Nanobody variants against the bacterial regulator CmtR

The surface that this nanobody covers on CmtR, a bacterial helix-turn-helix transcriptional regulator, is mostly helical. One helix presents a mix of charged, polar and aliphatic side chains, and a second helical stretch lies alongside it. Every structure here is a model, and every gain, loss or tie is a computed estimate, not a measurement.

Target sequence: MANQSIPLDRIFQALSDPTRRAVVERLTLGPASVSELARPFSMALPSFSQHLSVLEESGLVVSRKTGRVRTYALETETLAGAQDWLQLQRDKWTRRLDQLDNYLWQMKET

Starting nanobody sequence: QVQLQESGGGLVQAGGSLRLSCAASGHAISNYYVGWFRQAPGKEREFVGAITATEGFTSYADSVKDRFTISRDNAKNTVYLEMNNLKPEDTAVYYCAAIALFFLISHSPSGWDYWGQGTQVTVSS

A model of the two together, with the target as the first chain:
């Protein structure tokens, strides 16, 4: 698993763009064709397809062709690595805030 | 942890409309995808629909498509289920549920982490 993981910086670089985040968000509802994914955006299809290429190269999405239609789906294992890293940071901050609350409580009692 | 509370249930005649609210506390609802489920007497809890967080993309069960609409108001920390053209078979306890951003939206109740207590909707014929 570790030797097949995409580096976090590539994942976050892919997600730094609002269009790519919106595409990933749509794919949490299920697979979609290029035309379905492009519909909310006011950009030419070549430009939109470049965003899909960045997402696919990052490993966040996969595509399959069925007949004439290319369908994209979220690759959940790749995204799980970024989710896990973020959860670890949240846990660290929760611990630090709890320590501060205890400290302020002690100061109040003096 | 986000806490959810449904409201707006009640008795309505067939063909009528009702709007349910799912109010969040403890956390901002903008950090969650929200789903609606319902459970009729003697049946399993079934998926009604869901809404994503930032973009507000929606998905609905076929049985309610074009009659139900999910919307969100992050300023009020609330998600709504607007139900139109209600039928007796829509009678159920309605639940809202939440999961964190970027998790897959599942039609199974087990795919959701946080749940409200439910609100009864009764549609008389």
């Amino acid at each position: 698993m570790a030797n097949q993981s995409i580096p976090l910086d590539r994942i976050f670089q892919a997600l730094s763009d609002p269009t790519r985040r919106a595409v990933v968000e749509r794919l949490t509802l299920g697979p979609a064709s290029v035309s379905e994914l492009a519909r909310p955006f006011s950009m030419a299809l070549p430009s939109f397809s470049q965003h899909l290429s960045v997402l696919e190269e990052s490993g966040l999405v996969v595509s399959r062709k069925t007949g004439r239609v290319r369908t994209y789906a979220l690759e959940t294992e790749t995204l799980a690595g970024a989710q896990d890293w973020l959860q670890l940071q949240r846990d660290k901050w929760t611990r630090r805030l709890d320590q501060l609350d205890n400290y302020l409580w002690q100061m109040k009692e003096t | 942890q986000v806490q959810l509370q449904e409201s707006g249930g009640g008795l309505v005649q067939a063909g009528g409309s009702l709007r349910l609210s799912c109010a969040a506390s403890g956390h901002a609802i903008s950090n969650y995808y929200v789903g609606w489920f319902r459970q009729a007497p003697g049946k399993e809890r079934e998926f009604v629909g869901a809404i994503t967080a930032t973009e507000g993309f929606t998905s609905y069960a076929d049985s309610v498509k074009d009659r139900f609409t999910i919307s969100r108001d992050n300023a009020k920390n609330t998600v709504y289920l607007e139900m139109n053209n209600l039928k007796p078979e829509d009678t159920a306890v309605y639940y809202c549920a939440a999961i964190a951003l970027f998790f897959l939206i599942s039609h199974s109740p087990s795919g959701w982490d946080y749940w409200g207590q439910g609100t009864q909707v009764t549609v008389s014929s």

Numbering runs sequentially along each chain and follows no antibody scheme. At the start, the binder's CDR2 residues T52, T54, E55 and F57 gather around target E25, with S59 against target L29. In CDR3, F102, L104 and I105 span the surface from target T28 and L29 to target T76, L79 and Q83. Y33 of CDR1 touches target E25 and T28. Each variant carries one binder mutation and is compared with the working design, the best one up to that point.

I105Y, in CDR3, comes out far behind in the prediction. The isoleucine rests against target L29, and its backbone hydrogen-bonds to the backbone of target T28. With tyrosine, no reliable binding pose emerges. A large, rigid ring may be hard to accommodate where the two main chains run so close.

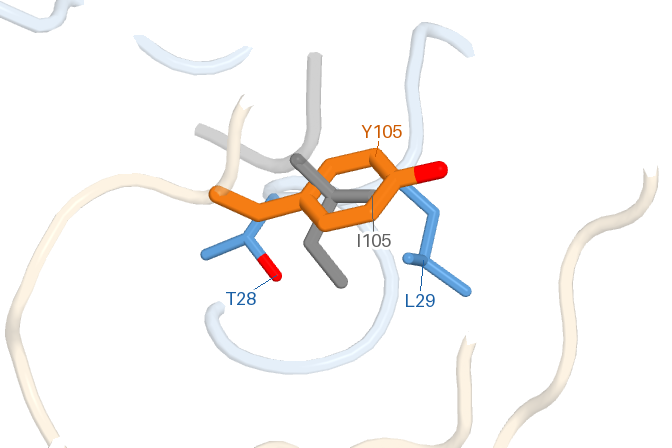
I105Y near target T28 and L29, with the old side chain in gray, the new one in orange and target residues in blue. These views use one predicted model apiece and draw its polar contacts as dashes; a bond that most other predictions lack is treated as absent in the text.

E55F, in CDR2, is a better predicted binder. Phenylalanine keeps the glutamate's contacts with target A22 and E25, including the backbone hydrogen bond to E25, and also reaches target R21. The binder's F57 gains contact with target A22. The ring probably covers the nonpolar parts of these side chains well, and the swap removes a negative charge beside the acidic E25. E55F enters the working design.

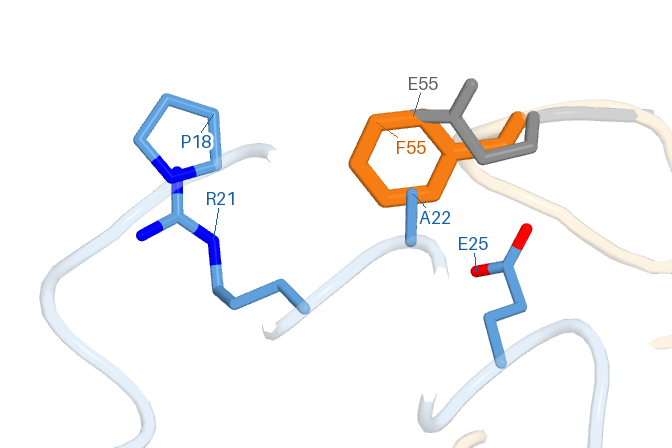
Close-up of E55F with target P18, R21, A22 and E25.

F55G is expected to reduce affinity sharply. Glycine leaves no side chain to cover target R21, A22 and E25, and the complex cannot be modelled with confidence. Lost surface and a more flexible loop could both contribute.

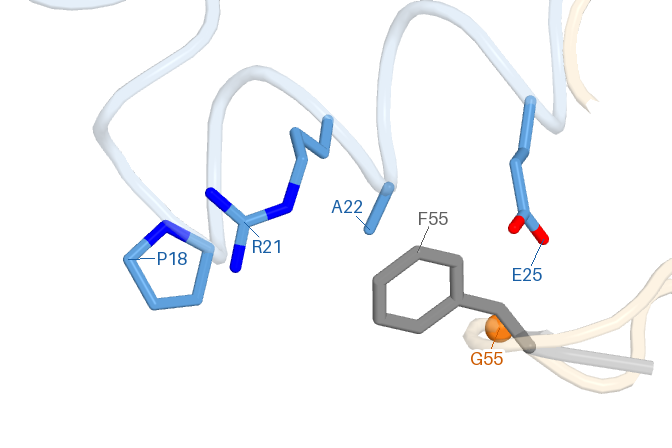
F55G beside target P18, R21, A22 and E25.

F57N, also in CDR2, is a much poorer predicted binder. The phenylalanine lies across target A22, E25 and R26, whereas asparagine holds only R26. Elsewhere, the binder's Y33 trades its contact with target E25 for a hydrogen bond to target T28, T54 adds a hydrogen bond to target E25, and F103 meets target A80. These gains apparently cannot replace a broad ring against the helix.

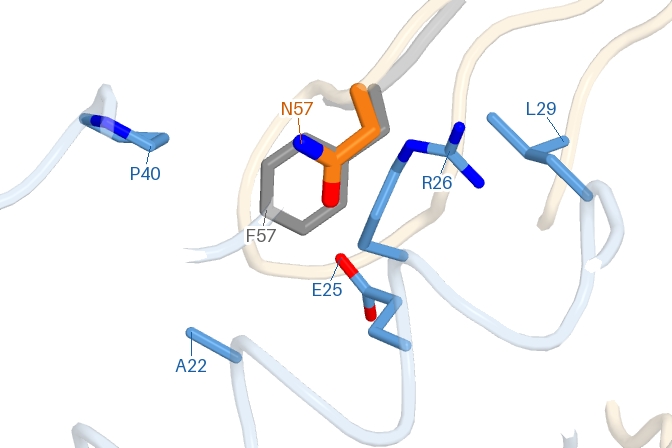
F57N shown with target A22, E25, R26, L29 and P40.

With F55Q, the design comes out behind in the prediction. Glutamine retains target A22 and E25 and the backbone hydrogen bond, and the binder's A53 adds a backbone hydrogen bond to target E25. However, position 55 no longer reaches target R21, and F57 loses target A22. Glutamine is uncharged, so its result suggests that the phenylalanine does more than remove a charge.

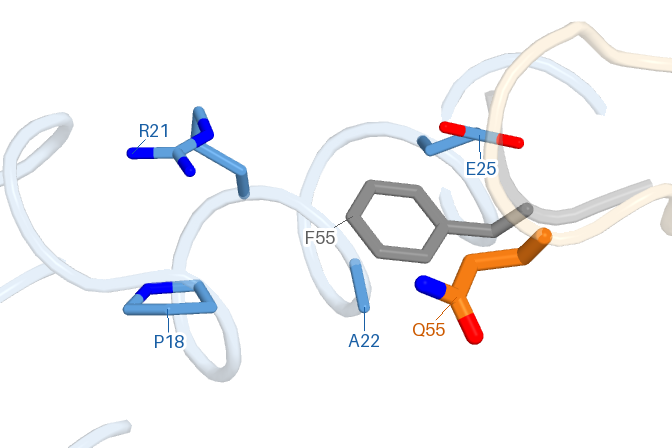
Close-up of F55Q with target P18, R21, A22 and E25.

T52I, in CDR2, falls far behind in the prediction. The threonine hydrogen-bonds to target E25 and sits against both E25 and target L29. Isoleucine is similarly branched but larger and has no hydroxyl, and it yields no dependable pose. It may crowd the site while depriving the carboxylate of a partner.

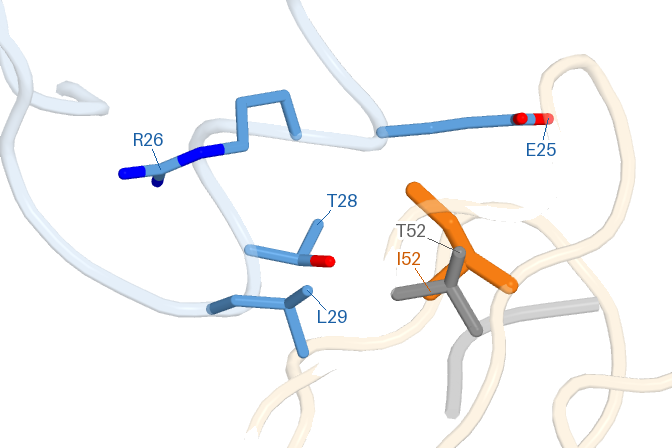
T52I among target E25, R26, T28 and L29.

I105L is expected to enhance affinity. Leucine keeps both the backbone hydrogen bond with target T28 and the contact with target L29, so the differences lie elsewhere. The binder's Y33 gives up target E25 and hydrogen-bonds to target T28, T54 adds a hydrogen bond to target E25, and F103 settles against target L79. Moving the branch point away from the backbone may let the loops seat better, though the same new hydrogen bonds did not rescue F57N. The working design becomes E55F/I105L.

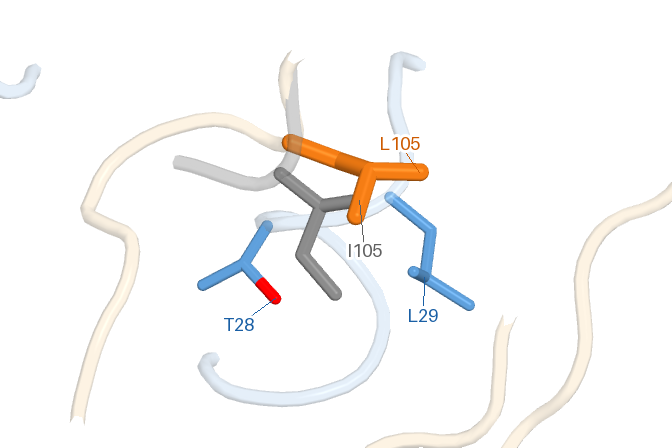
I105L next to target T28 and L29.

S59L, in CDR2, leaves predicted affinity about unchanged. Serine and leucine both touch target L29, while the binder's F103 loses target L79 in this variant. The larger hydrophobic side chain finds no new partner, which may be why it brings no benefit. The working design keeps S59.

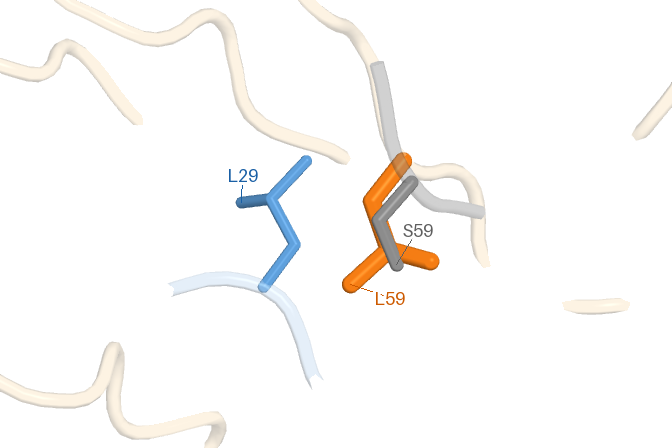
Close-up of S59L with target L29.

T52Y is a far poorer predicted binder. The threonine's hydrogen bond to target E25 and its fit against target L29 give way to an uncertain placement of the nanobody. Tyrosine has a hydroxyl too, but at the end of a bulky ring, probably too far out to serve the same purpose.

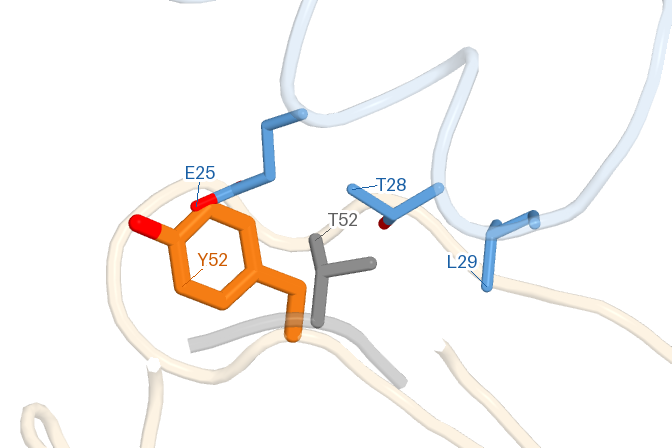
T52Y laid onto the earlier design's pose, with target E25, T28 and L29.

For T52N, the prediction is a large drop in affinity. Asparagine is fairly small and can donate hydrogen bonds, yet no convincing complex forms. Polarity alone therefore seems insufficient, and the site between target E25 and L29 may need threonine's particular geometry.

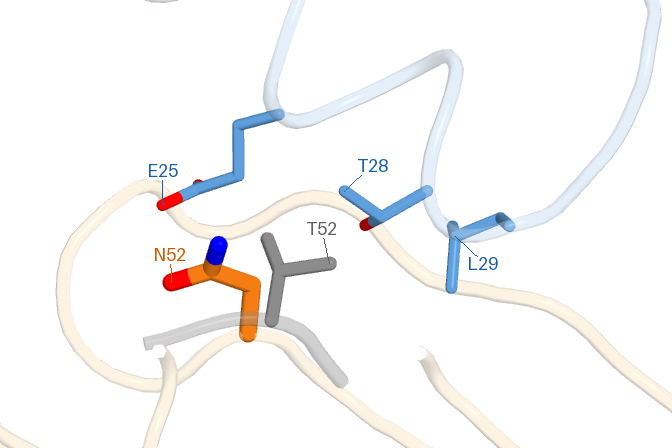
T52N placed on the earlier design's pose, beside target E25, T28 and L29.

F55G, now made in the E55F/I105L background, comes out far behind in the prediction. Without the ring over target R21, A22 and E25, the pose is again unresolved. The leucine in CDR3 does not appear to compensate for this gap in CDR2.

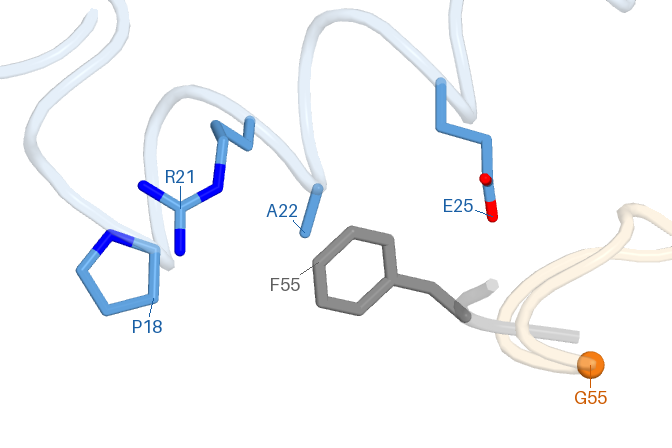
F55G overlaid on the earlier design's pose, with target P18, R21, A22 and E25.

L105R is expected to reduce affinity. Leucine's backbone hydrogen bond with target T28 and its contact with target L29 both disappear, and arginine forms no lasting contact in their place. The binder's T54 also loses a hydrogen bond to target E25. A long, charged side chain seems ill suited to lying against a leucine.

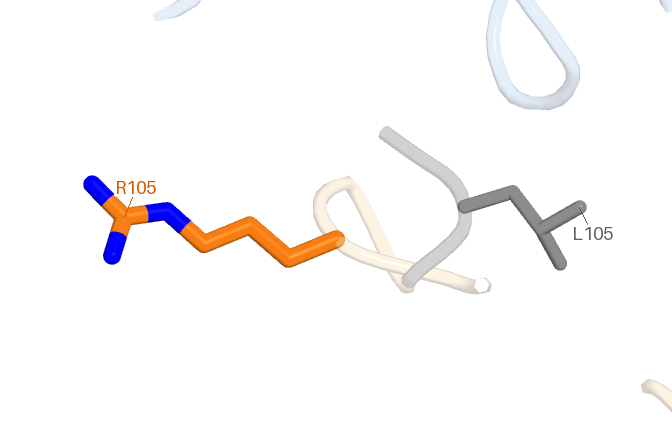
Close-up of L105R, with the old binder laid onto the new pose and no target residues drawn.

L105Q makes a poorer predicted binder. Glutamine still touches target L29, but the backbone hydrogen bond with target T28 is gone, and the binder's F103 loses target L79. Although the backbone makes that bond, the side chain probably helps hold the loop in position for it.

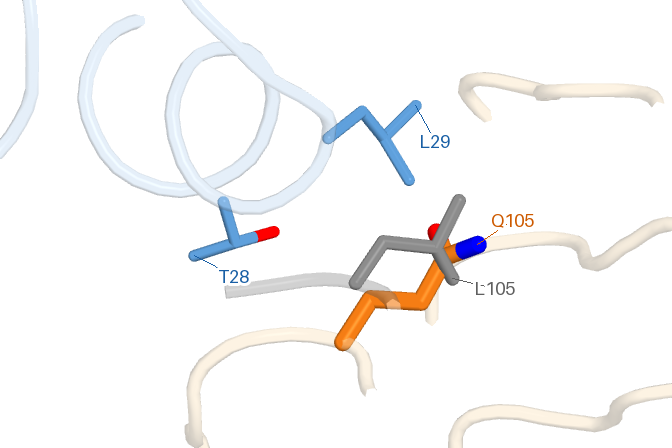
L105Q shown with target T28 and L29.

F103G, in CDR3, comes out ahead in the prediction. The phenylalanine lies against target T76, L79, A80 and Q83, while glycine only grazes target T28, L74 and L79. The binder's neighbouring L104, however, now reaches target L74 on a strand. Removing the ring may give the loop room or flexibility to settle, although the contacts alone do not fully explain the gain. The working design is now E55F/F103G/I105L.

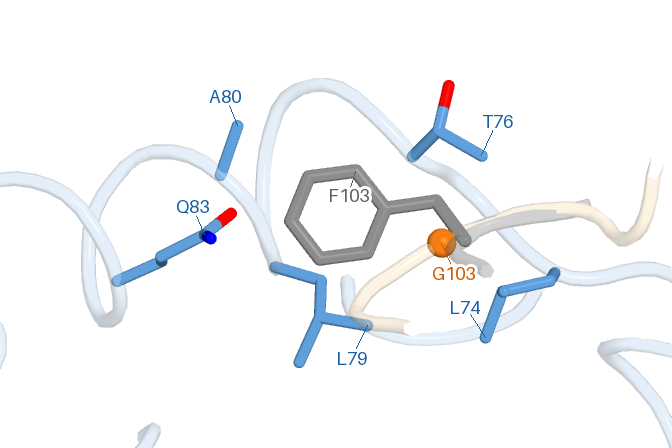
Close-up of F103G with target L74, T76, L79, A80 and Q83.

G103E is expected to lower affinity. Glycine's faint contacts with target L74 and L79 vanish, and glutamate merely brushes target T28. It likely restricts the loop again and brings a charge near a hydrophobic patch without finding a partner for it.

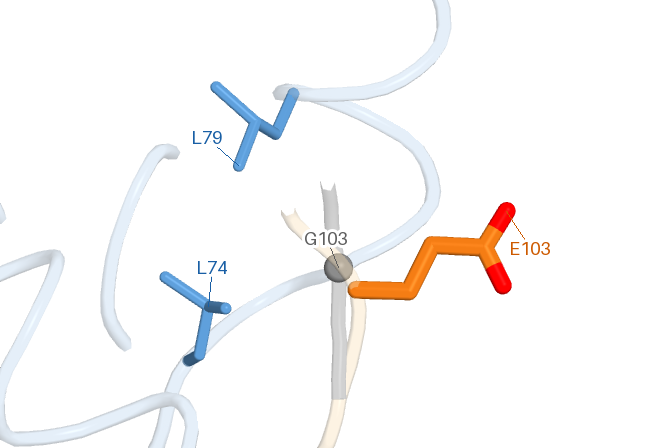
G103E near target L74 and L79.

With F55S, the design is a much poorer predicted binder. Serine is too short to span target R21, A22 and E25 as the ring does, and the nanobody has no well-defined position on the target. Since serine fares as badly as glycine, missing bulk is a likelier explanation than glycine's flexibility alone.

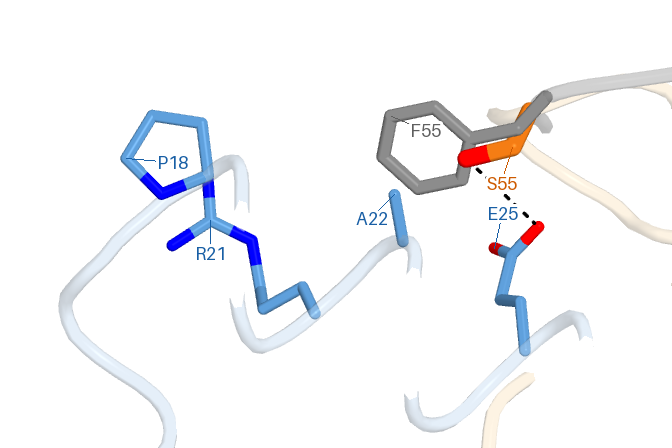
F55S beside target P18, R21, A22 and E25.

F57I is expected to reduce affinity greatly. In the working design, the ring touches target A22, E25, R26 and P40, but isoleucine gives no trustworthy pose. Taken with F57N, this suggests that the site favors a broad, flat side chain and that hydrophobicity is not enough.

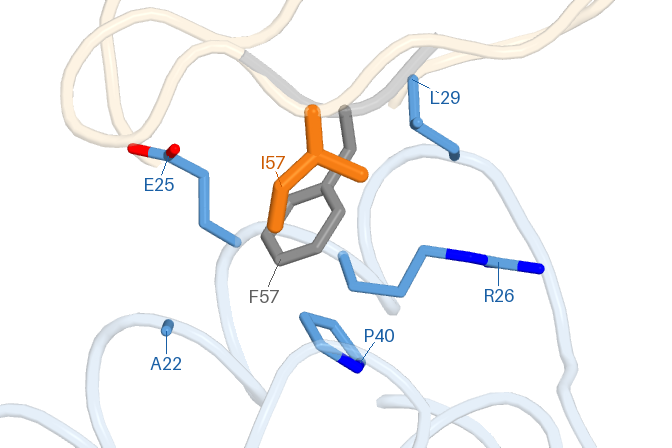
Close-up of F57I with target A22, E25, R26, L29 and P40.

T52H comes out far behind in the prediction. Histidine can form hydrogen bonds, but the model cannot settle on a complex with it in place of the threonine between target E25 and L29. As with the other replacements here, a larger side chain of different shape probably does not fit.

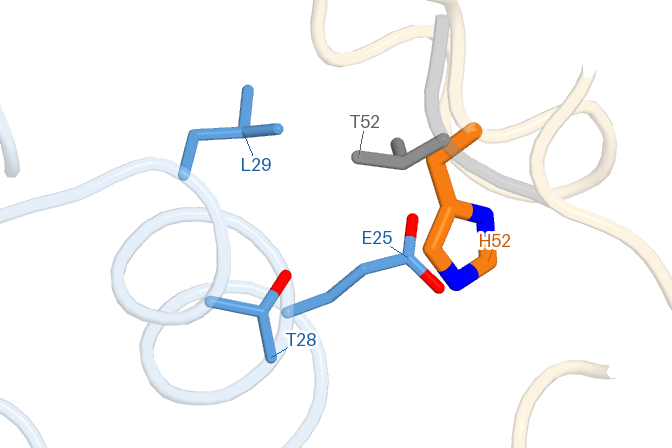
T52H laid onto the earlier design's pose, with target E25, T28 and L29.

The best design overall is E55F/F103G/I105L. It is a far better predicted binder than the starting nanobody, and its interface is modelled with confidence.

Final nanobody sequence: QVQLQESGGGLVQAGGSLRLSCAASGHAISNYYVGWFRQAPGKEREFVGAITATFGFTSYADSVKDRFTISRDNAKNTVYLEMNNLKPEDTAVYYCAAIALFGLLSHSPSGWDYWGQGTQVTVSS

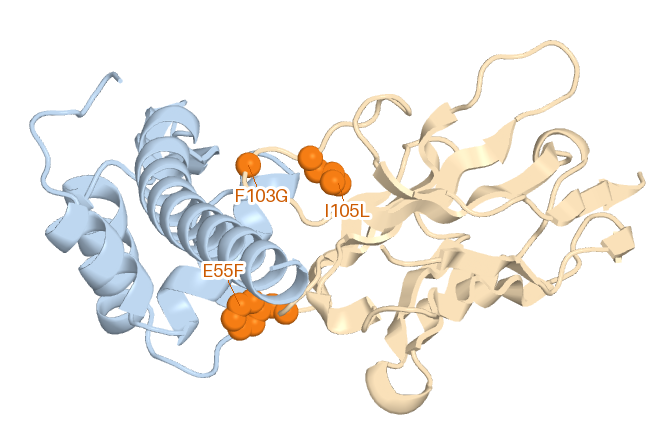
The whole final complex, with the target in pale blue, the binder in pale orange and the side chains that differ from the start as orange spheres.

On this surface of CmtR, the predictions favor a binder that surrounds target E25 with small hydrogen-bond donors and flanks them with aromatic rings. In CDR2, T52 and T54 supply the hydrogen bonds, and T52 tolerates none of the replacements tried. F55 covers target R21, A22 and E25, while F57 extends the coverage to target R26 and P40. Small or polar side chains fare worse at these aromatic positions, as does isoleucine at 57. Position 59 accepts serine or leucine about equally.

In CDR3, the predictions favor leucine at 105, resting on target L29 with its backbone bonded to target T28, and glycine at 103 beside an L104 that reaches target L74. The binder's Y33 also hydrogen-bonds to target T28 and its F102 meets target L79 and Q83, though Y33, T54, F102 and L104 are not varied here. The choices to avoid are tyrosine, arginine or glutamine at 105, phenylalanine or glutamate at 103, and added bulk at 52.